Side-chain changes in a helical minibinder modelled against regulatory protein RecX

A protein surface that mixes charged side chains with small residues and an aromatic ring poses a problem of balance. A binder must cover the nonpolar parts while finding partners for the polar groups that it takes away from water. The site considered here, a set of arginine-rich helices and loops on regulatory protein RecX from Alcaligenaceae, was such a surface. All structures were computed, and every change in binding reflects how a predictive model judged the variant's interface, with nothing measured.

Target sequence, possibly one domain of the protein: MATFNRRPPSAARAGRRTANPDDEFETLAQSRDDAAAPSRPGRTLKARAVGYLSRREYSRLELARKLQPYAEEGDDIEAVLDDLQREGWLSNARFAQSLAHRRAPRQGASRIVQELKQQGVADDQVAELREQLRATEYARALAVWQKRFGEKPADRAAYARQARFLAGRGFAHDVIRRILGGGDDELD

Starting binder, 66 residues: MSESKQRLKAKLLRKFRRKLEEYGIEVSEELLKEFKRELKEAGISEEEAKRLYKMAKLLIEYLSEQ

The predicted pose of the binder on its target:
Amino acid sequence: MATFNRRPPSAARAGRRTANPDDEFETLAQSRDDAAAPSRPGRTLKARAVGYLSRREYSRLELARKLQPYAEEGDDIEAVLDDLQREGWLSNARFAQSLAHRRAPRQGASRIVQELKQQGVADDQVAELREQLRATEYARALAVWQKRFGEKPADRAAYARQARFLAGRGFAHDVIRRILGGGDDELD
Amino acid sequence: MSESKQRLKAKLLRKFRRKLEEYGIEVSEELLKEFKRELKEAGISEEEAKRLYKMAKLLIEYLSEQ
């Protein structure tokens, strides 16, 4: 049984379109002369990674996951990621800032922190971003609340409904209380 | 610091990609010439501009092959 049989079952319909492109020295077709030197698998992955990074920031972990379905036997995803990180194209710090910026208008710090951790951002970077997000959380939650409800709850059932919505967006309990009029401070 | 420079390079590459999608692969050589000029005007070092130019060529290769 040849090892070629065991490779990823591209029968999963992952990449039969535009097959044959994979080497930066061969720009058009896969039907190259394979007599002397086989194509280098990591270059095809690097071109894909550049394709992803040209759209937005990625964490190292997220990009690794996106490349995995396209890795062939002999490919080295970690080597591609190391190159991109060394060259400055891949940065968890920039990813974290980018994600927070995209999510903050509609989500609280706890949801954003959870997503950052799921995408492999280091704890110290997550903690720093949490502090920044908490500093603006009341204003952001208020804007979300004003757009969705606009009126303070008239009874306990309305309070629970509005609180559940804001909590589902990841806004902190104390922030929700300030917006909806509960808690210790009557000036809310 | 160097993170600020990396953000600039990333933004330039994304701008280049949008032009490729807008104008098409068939004008990629003209877009590359324009990109090279933009890199010089942005004050990117010659070494970094060479790397960014190589990245732009990889992007063209990827998009043309899909």

The binder initially faced the target with helices 1 and 3. In each round a script applied mutations to the working design, meaning the best design up to that point, and the variant was compared with it. Mutated positions always belong to the binder.

Round 1 introduced Arg17Gln/Lys54Arg. Arg17, on helix 1, hydrogen-bonded to target Ser54 and the backbone of target Gly51, and lay against target Arg55 despite their like charges. Lys54, on helix 3, had no lasting contact. Once these mutations were made, the binder was predicted to grip the target far more loosely than the working design did. The model could not place it reliably, so its contacts were unknown. Glutamine would remove the repulsion but may be too short to keep the hydrogen bonds, although Lys54Arg could also have contributed.

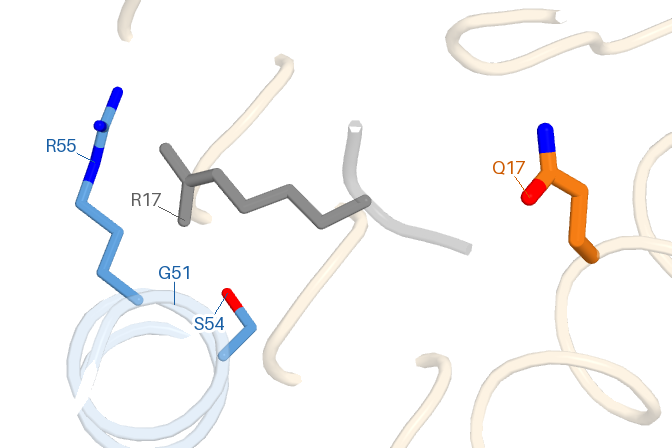
Arg17Gln laid onto the earlier pose near target Gly51, Ser54 and Arg55, with the old side chain gray, the new one orange and target residues blue. Here and below, any dashes link polar atoms that lie close in one sampled model; a bond that most other predictions lack is treated as absent in the text.

Round 2 combined Leu13Tyr/Arg17Gln/Glu21Arg along helix 1. Leu13 rested against target Ser54 and Trp89, Arg17 made the hydrogen bonds just described, and Glu21 formed a salt bridge with target Arg55. With these mutations, the binder held the target much less firmly in the prediction, and no dependable pose emerged. Arginine at position 21 would replace an attraction to Arg55 with a repulsion, a plausible cost that could not be separated from the other changes.

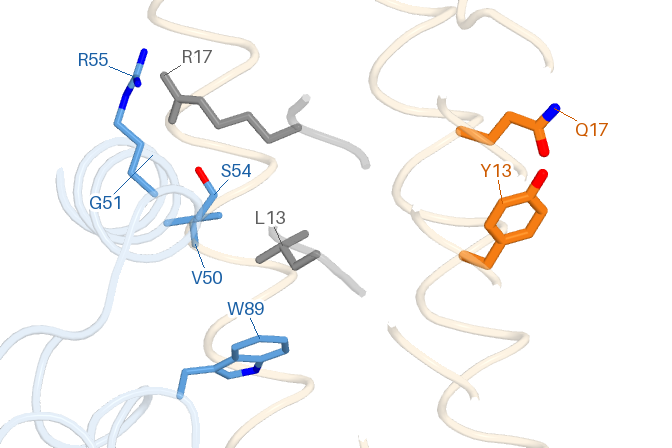
Arg17Gln and Leu13Tyr laid onto the earlier pose, with target Val50, Gly51, Ser54, Arg55 and Trp89.

Round 3 tested Glu61Thr/Tyr62Phe on helix 3. Glu61 had no regular partner, while Tyr62 lay across target Ala47, Arg48 and Gly51. Applied to this binder, the pair was predicted to be highly detrimental to binding. The variant's position on the target was uncertain. Phenylalanine keeps the ring but lacks the hydroxyl, which may matter beside an arginine, and the branched threonine may have weakened the helix.

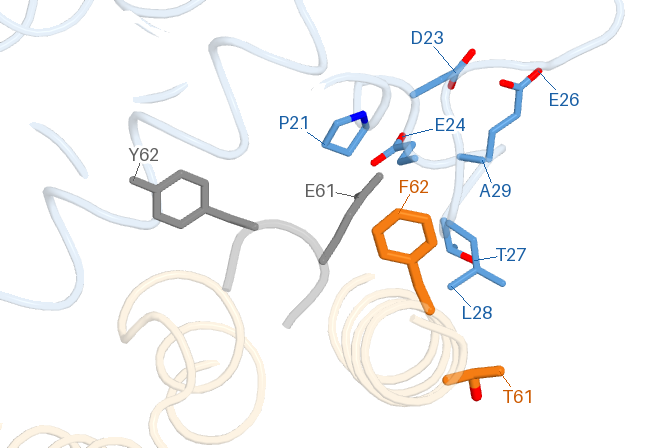
Tyr62Phe and Glu61Thr laid onto the earlier pose, with target Pro21, Asp23, Glu24 and Glu26 to Ala29.

Round 4 brought Leu13Val/Leu52Ile/Lys54Ala. Leu13 and, from helix 3, Leu52 both met target Trp89, with Leu13 also reaching target Ser54; Lys54 was not steadily engaged. The variant was expected to bind far less tightly than the working design, and the model found no convincing arrangement for it. Valine and isoleucine branch close to the backbone, so they may have fitted both the helices and the tryptophan ring less well than leucine.

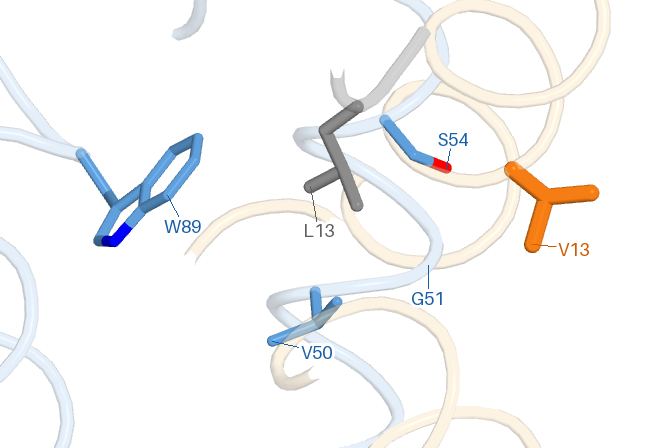
Leu13Val laid onto the earlier pose, with target Val50, Gly51, Ser54 and Trp89.

Round 5 made Gln6Met/Glu65Ala. Gln6, early in helix 1, touched target Gly88, and Glu65, at the end of helix 3, had no consistent contact. Set against the working design, the variant showed far superior predicted binding and took its place. In a shifted pose, Met6 reached target Trp89 as well as Gly88, and Ala65 sat against target Gly42. Binder Arg14 gained a hydrogen bond to the backbone of target Arg56 and contact with target Glu57, while binder Lys36 met target Phe25. Nonpolar side chains probably approached the exposed glycines at a lower cost in lost hydration, but neither mutation could be credited alone.

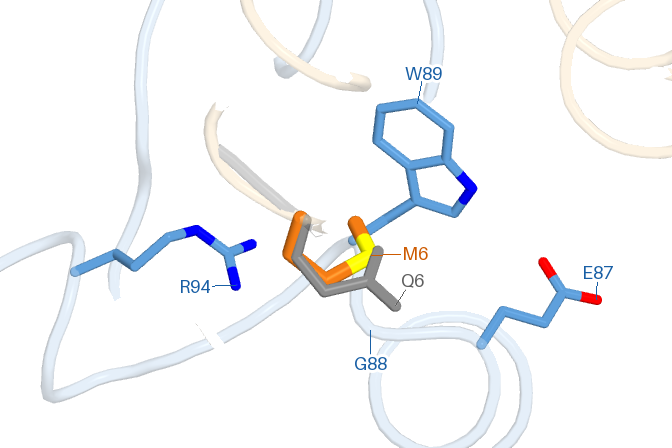
Gln6Met with the old binder laid onto the new pose, near target Glu87, Gly88, Trp89 and Arg94.

Round 6 examined Glu47Gln/Lys50Phe on helix 3. Glu47 only grazed target Leu28, whereas Lys50 lay against target Glu24, Phe25 and Leu28. The prediction for the pair: a much worse binder. No trustworthy complex was obtained. Phenylalanine might seem suited to these hydrophobic neighbours, but lysine offers a flexible chain and a charge complementary to Glu24, and losing these may have mattered.

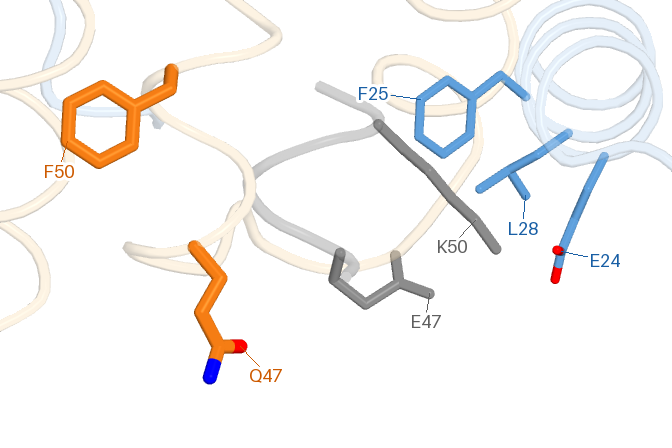
Lys50Phe and Glu47Gln laid onto the earlier pose, with target Glu24, Phe25 and Leu28.

Round 7 applied Met6Ser/Glu21Lys/Leu59Val. Met6 covered target Gly88 and Trp89, Glu21 paired with target Arg55, and Leu59 on helix 3 touched target Ser54. Once these were changed, the modelled binder gripped the target far more loosely and had no well-defined placement. Shortening the nonpolar side chains could have left gaps, and lysine, like arginine earlier, would put a positive charge opposite Arg55.

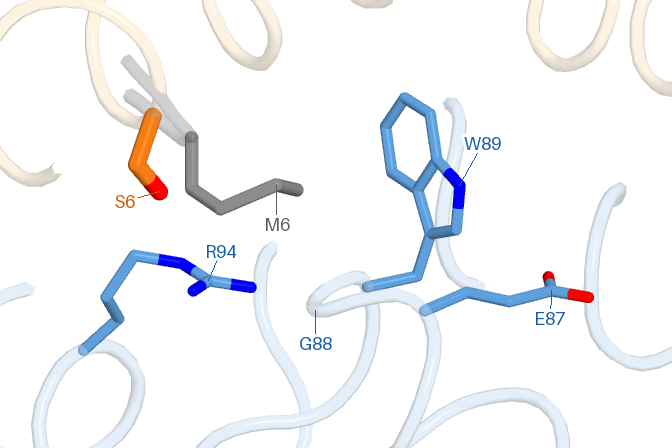
Met6Ser laid onto the earlier pose, with target Glu87, Gly88, Trp89 and Arg94.

Round 8 paired Leu13Met/Lys40Phe. Leu13 contacted target Ser54 and Trp89, while Lys40, on helix 2, had no stable contact. With these mutations, the binder was computed to hold the target much less firmly. Met13 kept the same neighbours and Phe40 found none, but Met6 lost Gly88 and Trp89, and Arg14 lost a hydrogen bond to the backbone of target Leu53. These losses suggested that helix 1 was seated less well, though either mutation could have been responsible.

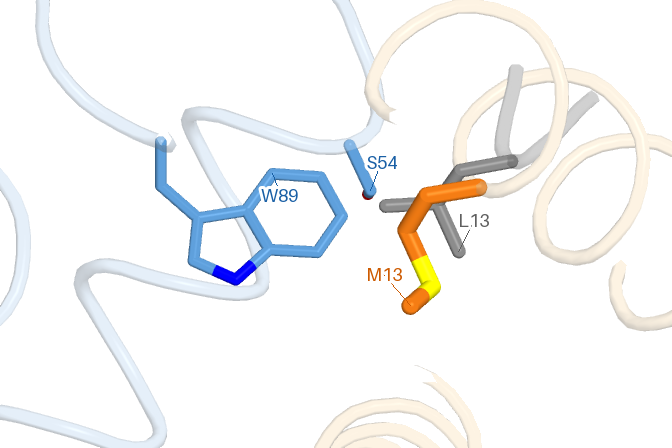
Leu13Met with target Ser54 and Trp89.

Round 9 introduced Lys40Tyr/Glu46Met/Tyr62Arg. Lys40 remained unengaged, and Glu46 on helix 3 lay near the like-charged target Glu24. Tyr62 covered target Ala47, Arg48 and Gly51 and by now also hydrogen-bonded to Arg48. Applied together, the mutations were predicted to be strongly detrimental, and the model could not settle on a binding mode. Any relief of repulsion at position 46 may have been outweighed by exchanging the tyrosine for a positive charge beside Arg48.

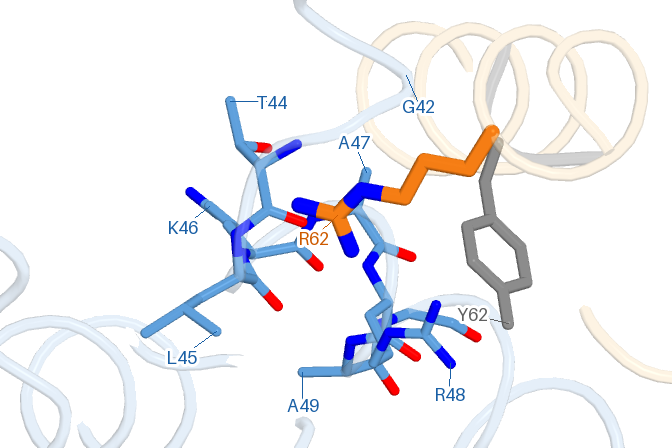
Tyr62Arg laid onto the earlier pose, with target Gly42 and Thr44 to Val50.

Round 10 tested Arg14Lys/Glu21Asp/Lys40Arg. Arg14 ran along target Ser54 to Glu57, hydrogen-bonded to the backbones of Leu53 and Arg56, and formed a salt bridge with Glu57. Glu21 paired with target Arg55, and Lys40 had no fixed partner. The variant was expected to bind much less tightly, with no reliable pose. Every charge was preserved, which pointed to geometry: lysine lacks arginine's broad array of hydrogen-bond donors, and aspartate reaches less far than glutamate.

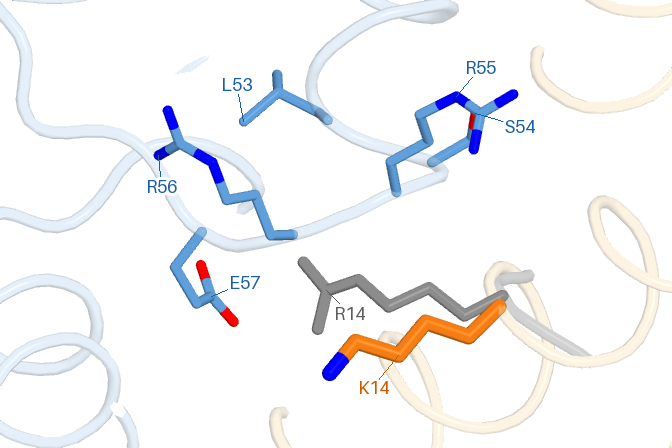
Arg14Lys laid onto the earlier pose, with target Leu53 to Glu57.

Round 11 made Glu3Ser/Tyr53His. Glu3, on helix 1, brushed target Ser91 and Arg94, and Tyr53, on helix 3, leaned on target Phe25. Compared with the working design, the variant's computed binding was far inferior. Neither new residue kept a steady contact, the pose moved, and Arg14 lost its hydrogen bond to target Arg56 and its close fit against Arg56 and Glu57. The disturbance around Arg14 may have been the main cost, although the contacts did not show how it arose.

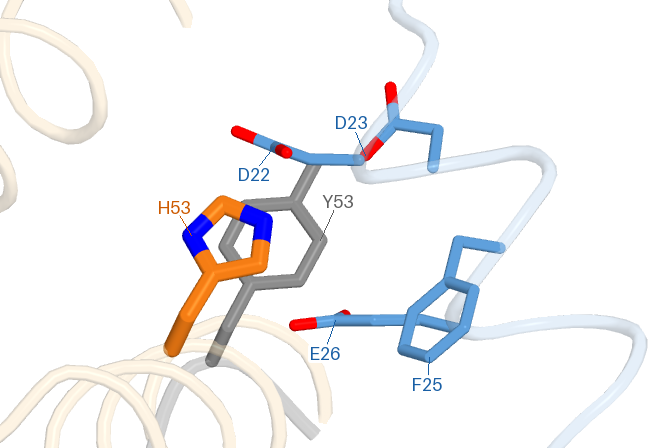
Tyr53His with target Asp22, Asp23, Phe25 and Glu26.

Round 12 combined Lys9Gln/Phe35Tyr. Lys9, on helix 1, lay against target Trp89, while Phe35, on helix 2, made no persistent contact. The modelled result: a better binder, which became the working design. Gln9 kept Trp89 and added a hydrogen bond to the backbone of target Glu87, whereas Tyr35 stayed unengaged. As the pose adjusted, binder Arg7 met target Arg94, Arg51 met target Trp89, and Lys36 formed a salt bridge with target Glu26, although Met6 left Trp89. The neutral amide plausibly suited the loop's backbone, but an indirect effect of Tyr35 remained possible.

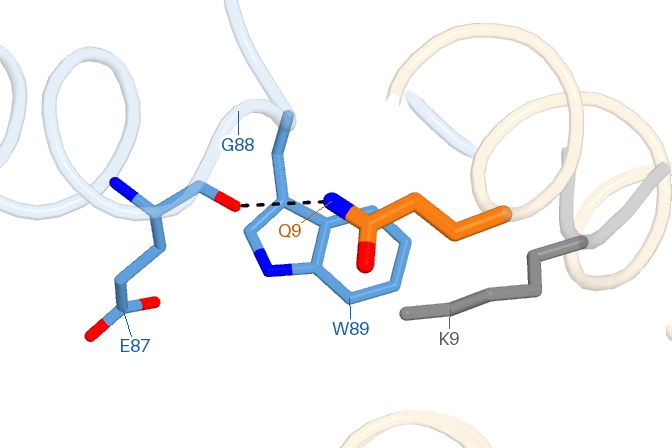
Lys9Gln with target Glu87, Gly88 and Trp89.

Round 13 applied Glu48Asp/Leu52Met/Tyr53Met on helix 3. Glu48 had no steady partner, Leu52 touched target Trp89, and Tyr53 touched target Phe25 and Ala29. Once these mutations were made, the binder was predicted to grip the target more tightly, and all were carried forward. Met52 retained Trp89, while Asp48 and Met53 made no lasting contacts. The pose shifted, bringing binder Leu59 against target Val50, as Lys36 left target Phe25 and Glu26 and Lys50 left target Leu28. Flexible methionine may have let helix 3 settle more closely. Since position 53 gave up Phe25 here too, that loss alone was unlikely to explain round 11.

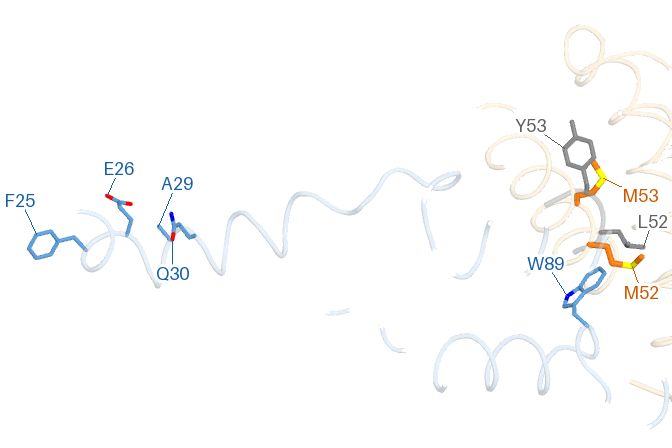
Tyr53Met and Leu52Met with target Phe25, Glu26, Ala29, Gln30 and Trp89.

Round 14 examined Leu13Tyr/Ala65Ser. Leu13 adjoined target Ser54 and Trp89, and Ala65 adjoined target Gly42. With this pair, the modelled binder held the target far less firmly. Tyr13 kept its neighbours and hydrogen-bonded to the backbone of target Val50, and Ser65 bonded to the backbone of Gly42, while Arg14 lost contact with target Arg55. The contacts did not readily explain so large a decline; the new bonds may have failed to repay the cost of taking hydroxyls out of water.

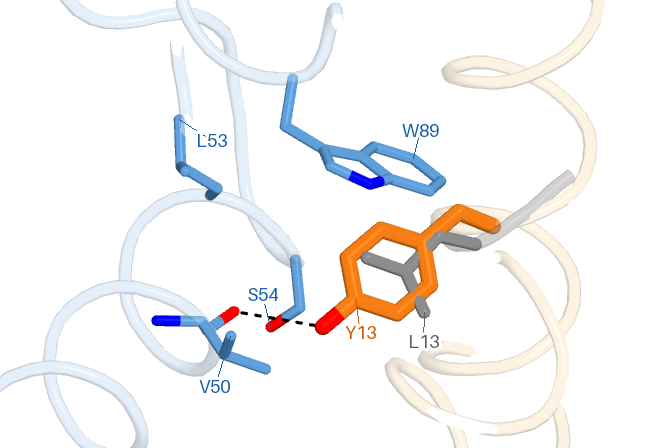
Leu13Tyr with target Val50, Leu53, Ser54 and Trp89.

Round 15 introduced Arg14Asn/Arg51Phe. Arg14 held its backbone hydrogen bonds to target Leu53 and Arg56 and its salt bridge with target Glu57, while Arg51 on helix 3 only skimmed target Glu87. Applied to this binder, the pair was predicted to be severely detrimental, leaving its placement unresolved. Asparagine is short and uncharged, so, like lysine, it probably could not reproduce the arginine's network, though Phe51 may have shared the blame.

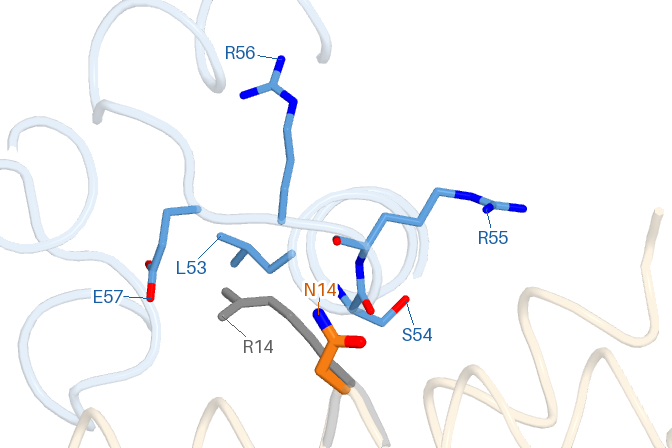
Arg14Asn laid onto the earlier pose, with target Leu53 to Glu57.

The best design overall came from round 13 and carried Gln6Met/Lys9Gln/Phe35Tyr/Glu48Asp/Leu52Met/Tyr53Met/Glu65Ala. Its interface was modelled with confidence, and its predicted binding was far better than that of the starting binder.

Final sequence: MSESKMRLQAKLLRKFRRKLEEYGIEVSEELLKEYKRELKEAGISEEDAKRMMKMAKLLIEYLSAQ

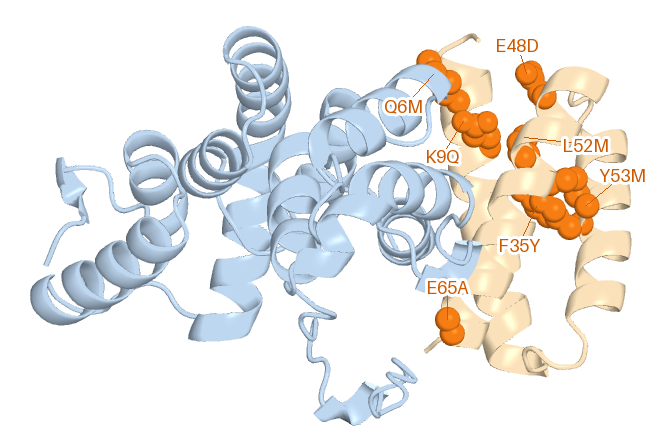
The whole final complex, with the target pale blue, the binder pale orange and side chains that differ from the start as orange spheres.

Because no mutation was tested alone, the preferences of single positions remained inferences. On helix 1, the predictions favored arginine at 14 for target Glu57 and the nearby backbone, arginine at 17 for target Gly51 and Ser54, and glutamate at 21 opposite target Arg55. Around target Gly88 and Trp89 they favored nonpolar side chains, namely Met6, Leu13, Met52 and Met55, with Gln9 bonding to the backbone of target Glu87. Further along helix 3, the favored design laid Leu58, Leu59 and Tyr62 over the target helix from Lys46 to Ser54 and set a small alanine at 65 against target Gly42, while contacts near target Phe25 appeared dispensable. The predictions argued against positive charge at 21 or 62, shorter substitutes for Arg14, Arg17 or Glu21, and replacing Leu13 or Tyr62, even with similar residues or ones offering an extra hydrogen bond.